Engineer: The target is the vancomycin resistance protein VanW from Weeksellaceae, possibly a single domain: MENKIHNLKLVGEKVNNLIIKPNEVFSFWKLIGKPNDKNGFKKGRNLIDGKVSDDFGGGICQFSSILYHLALQTGFKIIERHAHSLDIYEEHERFTPLGAYATVVFGYKDLQFQNIYDFPIQFKSEISEDEIKLSAFSEDKIHINEVKFDYHIVENGVEVQTLVDDELLFKNYYKRL

The starting minibinder is: ERLLERFRRGEKFWIPVIDARLNPSDRVLNVYYVVEDENGELVEREIEYRFDEDGRVIEVIRR

Co-folded model of the target and the binder:
């Protein structure tokens, strides 16, 4: 619990005041770097391919997921995003809406999105014990997209459709264990 | 503090566009964002997503 908040604060510090220039591609791992003790990360609970482990940087997928959702709302072009293929959230990892999940694994899965505006966008971030706060500021007006998730119960799981301004963007399947 | 209050107070170089707040324990995502109304004036809107223990969005409240 405390290690998760610590890791979230480290990520938040690197995202806070970050400016993404026109046509620049954000990369979560390029910004954050390797999650190890040398870089100040602590071990936390992590879920990779259906297995729970105690790895450096555990819990930071919560941050990448809300950041992905924000990128959808602000009109960034999604370059790389990985939905979680298994759902084991009974252990109180109830982070974000299902469908807004963006898994990051150093060297394996990244979150990348591009600023397609001709002006910069700045992020701000604040992490507390009970809240992740992300804000975006721009040099010009932008349209905020409406992000919706449609859920379809399927055999042993749920299919999630992500709609952005009523246009289908992604379909993902989450297997219930 | 509301986005437009910050802007009007002197944060002039940056237009506030969105403020997202996730509370995982309460399973609530609140989003505050700025739109232009029919008169061309900037106004703030709120959307609240409530999700269940499986992560499914079960309620969306617009204010």
């Amino acid at each position: 619990m405390e290690n998760k908040i610590h890791n979230l604060k480290l990520v938040g510090e690197k995202v806070n005041n970050l400016i993404i220039k026109p046509n620049e591609v954000f990369s979560f791992w390029k910004l954050i770097g390797k999650p190890n003790d040398k870089n100040g990360f602590k071990k936390g609970r992590n879920l990779i391919d259906g297995k729970v482990s105690d790895d450096f940087g555990g819990g930071i997928c919560q941050f990448s997921s809300i950041l992905y959702h924000l990128a959808l709302q602000t009109g960034f072009k999604i370059i790389e995003r990985h939905a979680h293929s298994l759902d084991i959230y009974e252990e109180h990892e109830r982070f974000t809406p299902l469908g807004a999940y963006a898994t990051v694994v150093f060297g394996y899965k990244d979150l990348q999105f591009q600023n397609i505006y001709d002006f910069p966008i700045q992020f701000k971030s604040e992490i507390s014990e009970d809240e992740i706060k992300l804000s975006a500021f721009s040099e010009d007006k932008i349209h905020i997209n409406e992000v919706k998730f449609d859920y379809h119960i399927v055999e042993n799981g749920v299919e999630v459709q992500t709609l952005v301004d009523d246009e289908l963007l992604f379909k993902n399947y989450y297997k219930r264990l | 503090e509301r986005l437009l209050e910050r802007f009007r107070r002197g944060e002039k170089f940056w237009i506030p566009v969105i403020d997202a707040r996730l509370n995982p324990s309460d399973r609530v995502l609140n989003v505050y964002y700025v739109v232009e109304d029919e008169n061309g004036e900037l106004v703030e809107r709120e959307i609240e997503y409530r999700f269940d223990e499986d992560g499914r969005v079960i309620e969306v409240i617009r204010r």

How does it sit?

Analyst: Its first strand pairs with the target strand from Ile132 to Ser138, while a later loop meets target residues around Pro97. All structures and outcomes here are computed, not measured.

Engineer: Binder Trp14, just before that first strand, contacts target Ile19, Pro120 to Gln122, and Phe137 to Glu139. Is Trp14→Thr better, worse or equivalent?

Analyst: Predicted worse, so the start remains our reference, the best design so far. Threonine only grazes target Ser138 and is probably too small to cover this patch.

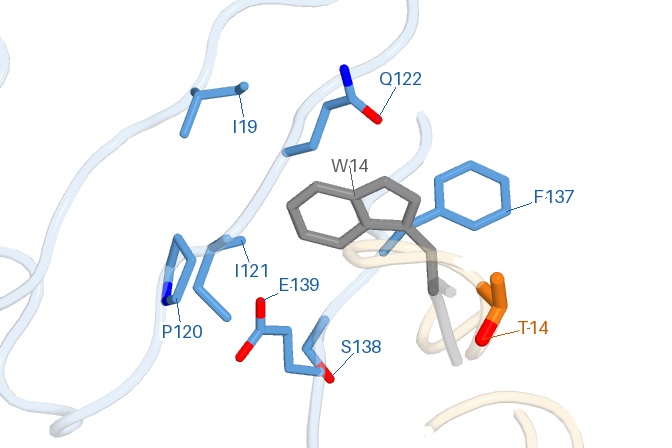
Trp14→Thr near target Pro120 and Phe137, with the old side chain gray, the new one orange and target residues blue. Dashes in these pictures mark polar contacts in a single prediction; only those that persist from model to model count as bonds in the text.

Engineer: Binder Ala20 pairs backbones with target Leu134, and loop residue Asp54 salt-bridges target Arg176 near Asp87. Would Ala20→Leu/Asp54→Glu strengthen binding?

Analyst: Yes, in the prediction, and this becomes the reference. Leu20 keeps the pairing and reaches target helix residues Ile66, His69 and Leu70, while Glu54 makes little contact. Added hydrophobic burial may explain it, but neither substitution is isolated.

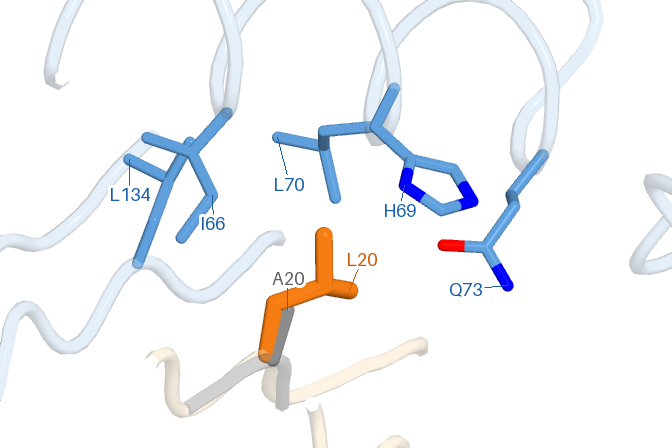
Ala20→Leu beside target Ile66, His69 and Leu70.

Engineer: Binder Arg21 lies against target Glu131 and Lys133, and Arg62, on our last strand, salt-bridges target Glu146. Keep or cut Arg21→Gly/Arg62→Lys?

Analyst: Cut; predicted binding worsens. Both positions retain only faint contact. The lost packing, the lost salt bridge or glycine's flexibility in a strand could be responsible.

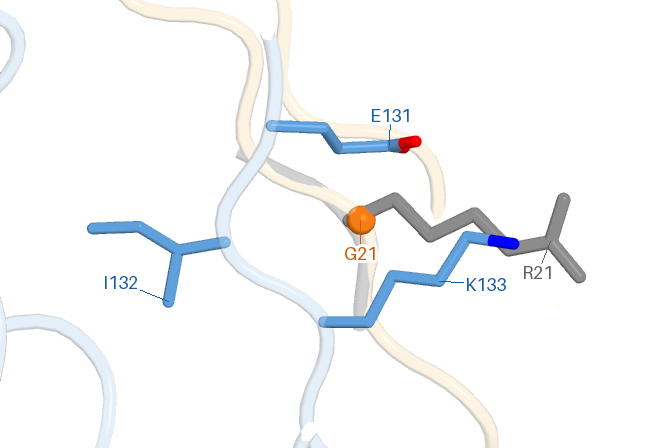
Arg21→Gly opposite target Glu131 and Lys133.

Engineer: Binder loop residue Gly55 forms a backbone hydrogen bond with target Leu98. Would ordering Gly55→Tyr give me a better binder?

Analyst: No, a worse one is predicted. Tyrosine keeps the bond and adds target Arg94, Thr96 and Pro97, but binder Phe51 loses target Phe95 and Thr96, possibly outweighing that gain.

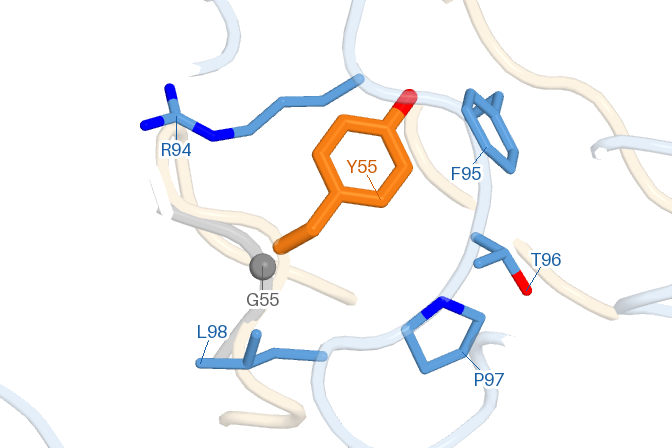
Gly55→Tyr beside target Arg94 to Leu98.

Engineer: Back to binder Arg21, against target Glu131 and Lys133. What is the expected effect of Arg21→Val?

Analyst: It is expected to enhance binding, and is carried forward. Valine touches both residues, and binder Asp19 gains a salt bridge to target Lys133. It likely helps to remove a positive charge beside that lysine while keeping a side chain suited to strands.

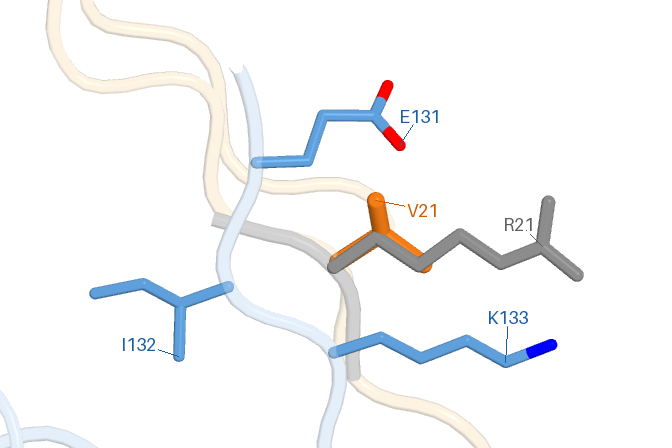
Arg21→Val opposite target Glu131 and Lys133.

Engineer: Binder Trp14 still covers the patch around target Pro120 and Phe137. Does the Trp14→His mutant bind less well than the reference?

Analyst: Yes, far less well by prediction. Histidine merely brushes target Ser138, suggesting that a smaller, more polar ring cannot replace the indole.

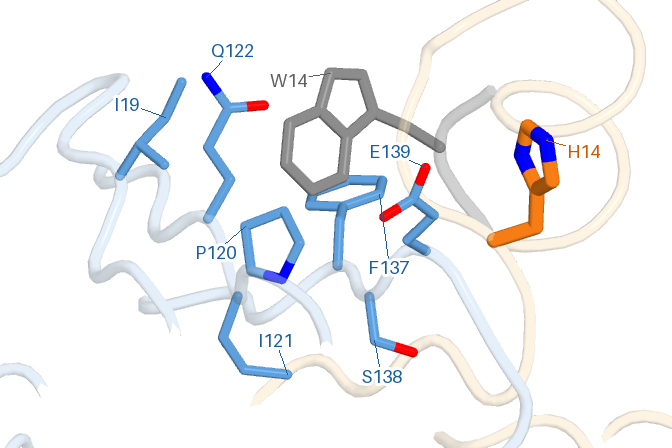
Trp14→His near target Ile19, Pro120 and Phe137.

Engineer: Binder Gly55 has just its backbone bond to target Leu98. How do you rate Gly55→Trp?

Analyst: A better binder, as modelled, and the new reference. Tryptophan keeps the bond and spans target Arg94, Phe95, Thr96 and Pro97. Its larger ring system may fit this loop better than tyrosine's.

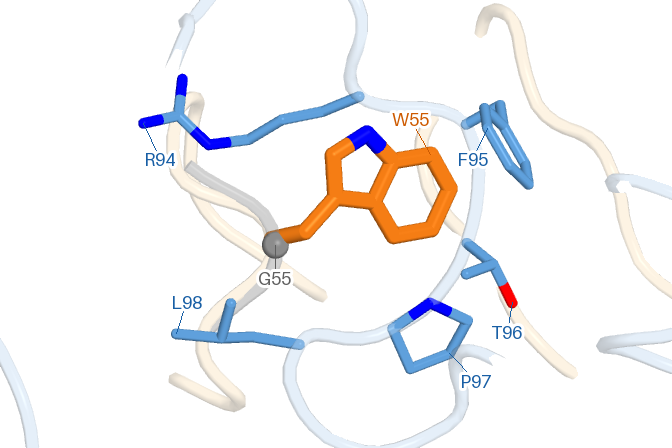
Gly55→Trp beside target Arg94 to Leu98.

Engineer: With binder Trp55 lying along that loop, would Trp55→Phe make binding stronger?

Analyst: No, predicted binding weakens sharply. Phenylalanine touches the same residues and keeps the backbone bond, so those contacts don't explain the drop.

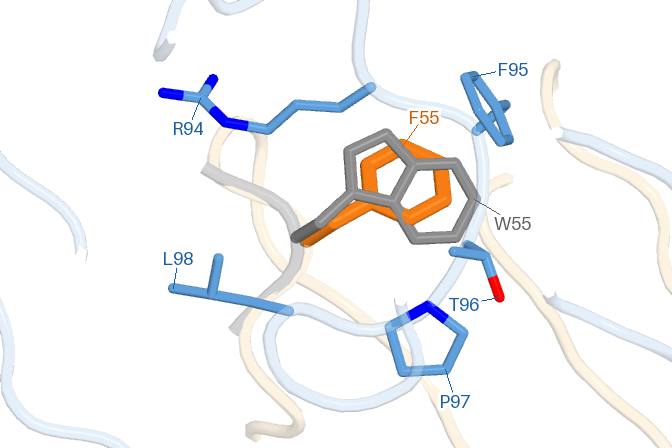
Trp55→Phe beside target Arg94 to Leu98.

Engineer: Binder Phe51, on the third strand, now rests on target Pro97. What's your call on Phe51→Leu?

Analyst: Indifferent; computed binding is flat, so Phe51 stays. Leucine also reaches Pro97, though binder Trp55 loses it. An aromatic ring seems unnecessary at 51.

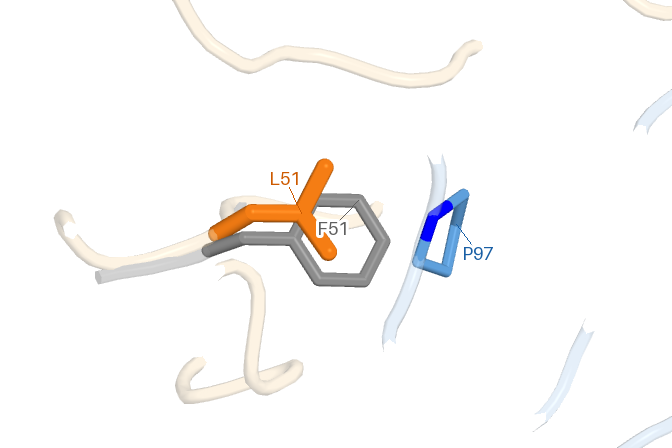
Phe51→Leu next to target Pro97.

Engineer: Binder loop residue Glu53 only skims target Arg94. Would Glu53→Asp get me a better binder?

Analyst: No, an equivalent one is predicted, and it isn't adopted. Aspartate sits near the similarly charged target Glu91, apparently at little cost in this peripheral spot.

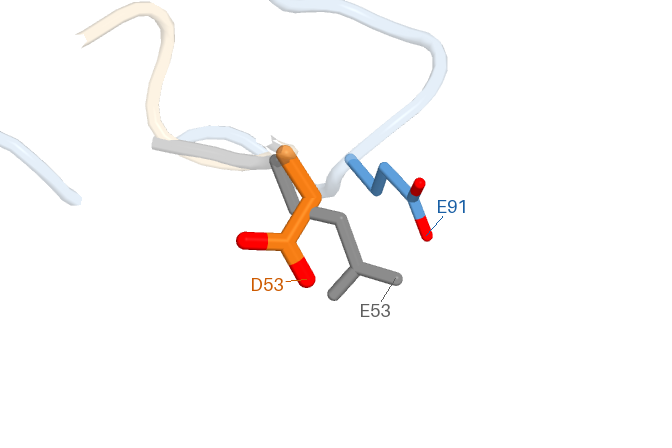
Glu53→Asp near target Glu91.

Engineer: Binder Leu42, on the third strand, leans on target Lys141. What should I expect from Leu42→Tyr?

Analyst: It is expected to diminish binding. Tyrosine still touches Lys141, but binder Ile15 and Glu36 lose that lysine, salt bridge included. The bulkier ring may disrupt their arrangement.

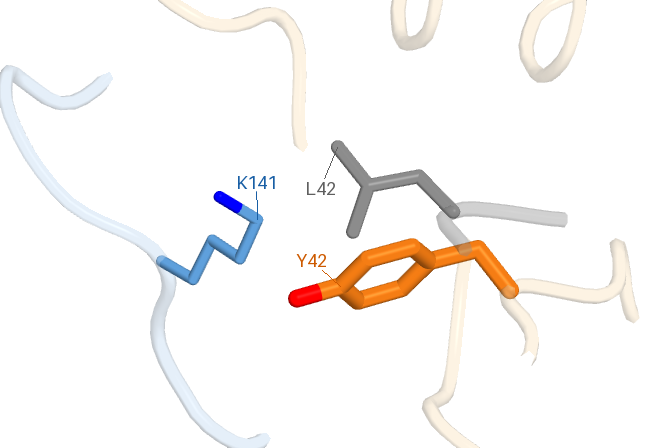
Leu42→Tyr beside target Lys141.

Engineer: Returning to binder Trp14 and its broad patch, including target Ile19 and Pro120, does Trp14→Arg bind less well?

Analyst: Yes, according to the prediction. Arginine reaches target Gln122, Phe137 and Ser138 but loses Ile19, Pro120, Ile121 and Glu139. Length seems no substitute for a wide hydrophobic face.

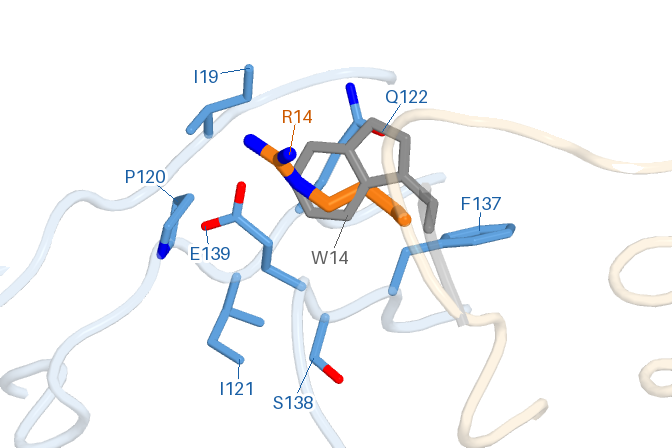
Trp14→Arg near target Gln122, Phe137 and Ser138.

Engineer: Binder Asp19 salt-bridges target Lys133 and hydrogen-bonds to Ser135. Our loop residue Val57 holds target Tyr151 through packing and a backbone bond. Evaluate Asp19→Glu/Val57→Ile.

Analyst: Predicted to be a worse binder. Glu19 touches Ser135 but loses both polar interactions, and Ile57 has no stable contact. Either longer side chain could be a poor fit.

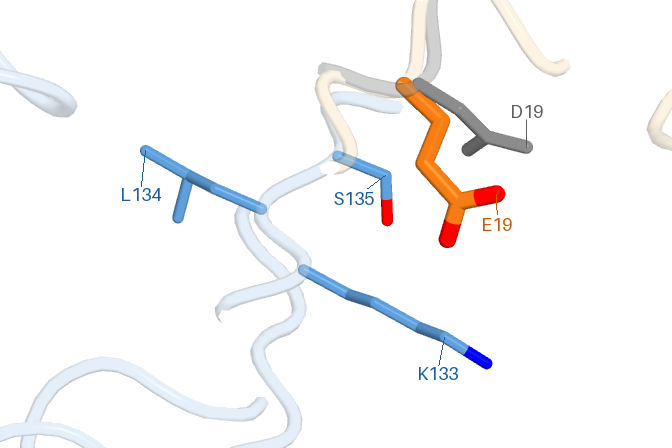
Asp19→Glu opposite target Lys133 and Ser135.

Engineer: Binder Leu20 sits against target Ile66, His69 and Leu70. Would binding strengthen with Leu20→Met?

Analyst: No, modelled binding stays about the same, and leucine remains. Methionine loses Ile66 but keeps the other two and the backbone pairing, which apparently suffices.

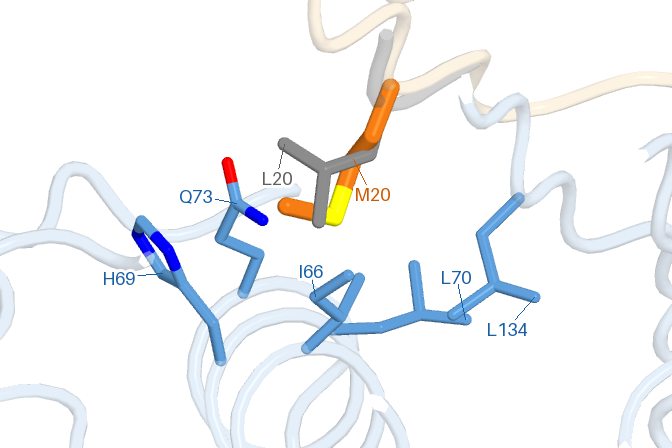
Leu20→Met beside target Ile66, His69 and Leu70.

Engineer: Binder Leu22 touches target Ile66 and pairs backbones with target Ile132. Is Leu22→Ile a keep, a cut or indifferent?

Analyst: Indifferent; predicted binding is level, so the reference stands. Isoleucine keeps both interactions and adds target Phe95, while binder Leu20 loses Ile66, perhaps an even trade.

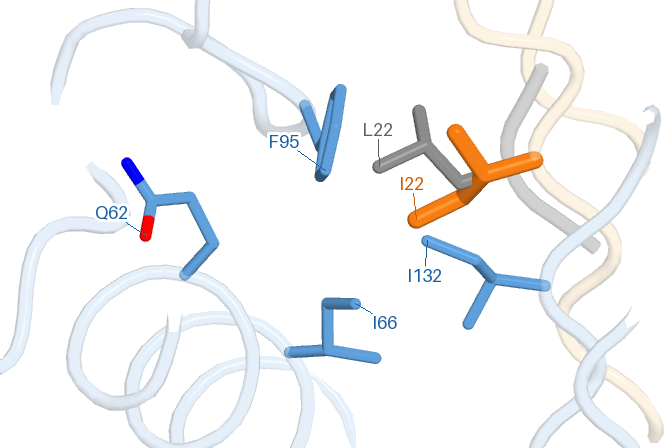
Leu22→Ile among target Ile66, Phe95 and Ile132.

Engineer: Binder Val17 nestles against target Ala136, Ile142 and Ile144, and Glu36, on our second strand, salt-bridges target Lys141. Would ordering Val17→Phe/Glu36→Asp improve on the reference?

Analyst: No, it is predicted to bind far worse. Phe17 keeps its backbone bond, but its side chain now meets target Asp140, Lys141 and Ile142. Asp36 keeps the salt bridge and loses its packing. The ring may not fit valine's niche, though the two effects can't be separated.

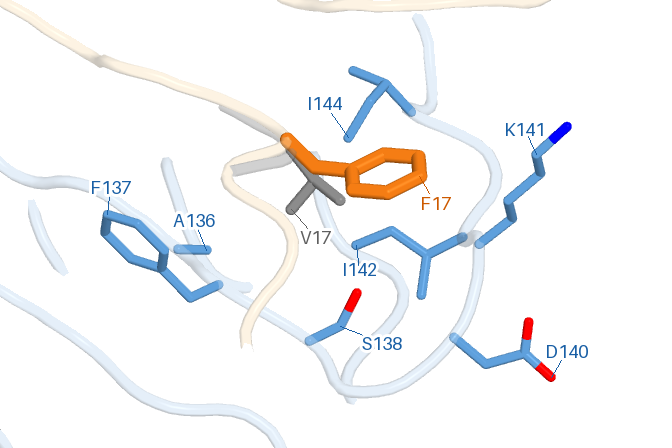
Val17→Phe among target Ala136, Lys141, Ile142 and Ile144.

Engineer: Binder Leu29, on the second strand, grazes target His69, and our Val57 holds target Tyr151. What effect should I report for Leu29→Thr/Val57→Trp?

Analyst: Weaker binding is expected. Thr29 just brushes target Pro97. Trp57 still touches Tyr151 but trades that hydrogen bond for one to target Phe149's backbone. Either this shift or losing the hydrophobic leucine could matter.

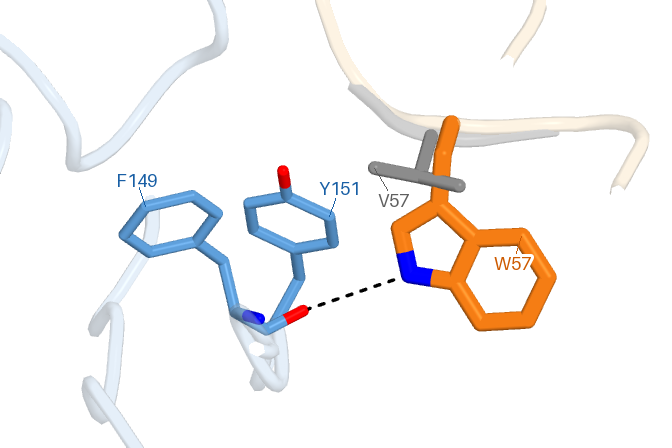
Val57→Trp beside target Phe149 and Tyr151.

Engineer: Binder Glu54 now salt-bridges target Arg176 but lies near target Glu91. Does the Glu54→Tyr mutant bind less well?

Analyst: No, just as well by prediction, and glutamate stays. Tyrosine rests on target Arg94. The new packing and relief of repulsion may offset the lost salt bridge.

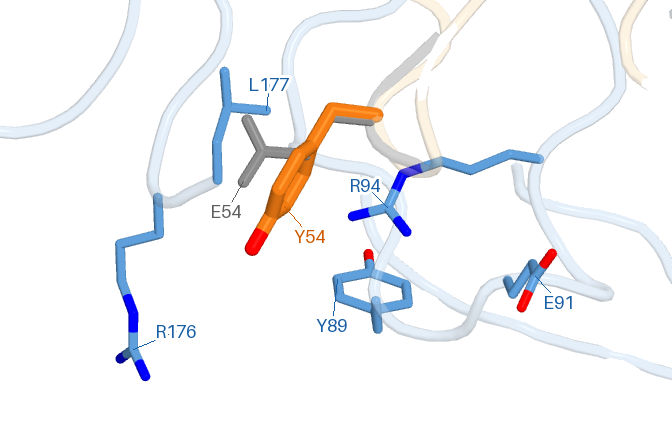
Glu54→Tyr among target Glu91, Arg94 and Arg176.

Engineer: Binder Asn23, ending the first strand, lightly touches target Asp130 and Glu131, and Tyr33, on our second, contacts target Ile144. Is Asn23→Tyr/Tyr33→Ile better, worse or equivalent?

Analyst: Worse, as computed. Tyr23 gains packing and a hydrogen bond with Glu131, and Ile33 keeps Ile144. Binder Ile15 and Leu42 both lose target Lys141, which may contribute, but neither substitution can be singled out.

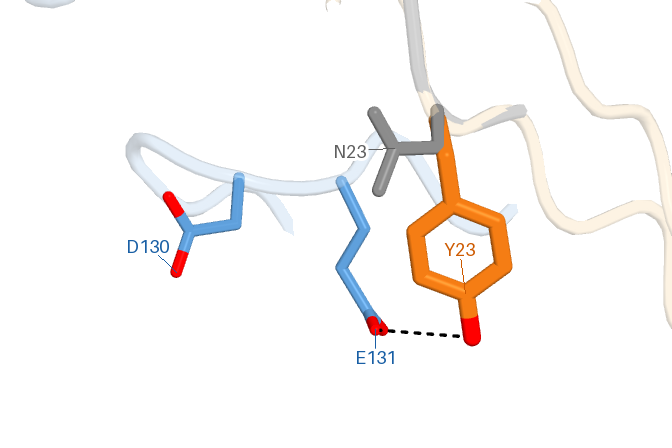
Asn23→Tyr near target Asp130 and Glu131.

Engineer: Which design is best overall?

Analyst: The one carrying Ala20→Leu/Arg21→Val/Asp54→Glu/Gly55→Trp. It is predicted to bind far better than the start, with a confidently modelled interface. Its sequence is: ERLLERFRRGEKFWIPVIDLVLNPSDRVLNVYYVVEDENGELVEREIEYRFDEEWRVIEVIRR

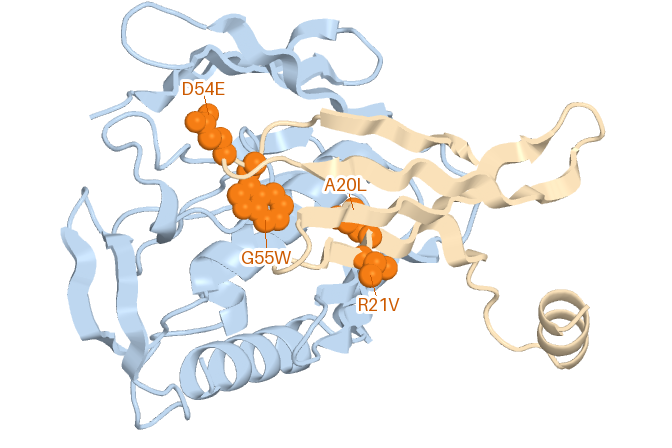
The final complex, with the target pale blue, the binder pale orange and side chains that differ from the start as orange spheres.

Engineer: So what does this target want from a binder?

Analyst: The predictions favor a strand paired with target Ile132 to Ser138, flanked by two binder tryptophans: Trp14 over the patch around target Pro120 and Phe137, and Trp55 along target Arg94 to Pro97. On the binder strand, they favor leucine or methionine at 20, facing the target helix, and uncharged valine at 21, beside target Lys133. Binder Leu42 is worth retaining, as are Val17, Asp19 and Val57, though the evidence for those three comes from paired substitutions. Binder positions 22, 51, 53 and 54 tolerate the changes tried.

They disfavor smaller or charged replacements for Trp14, single aromatic rings at 55, and changes that loosen the binder's hold around target Lys141.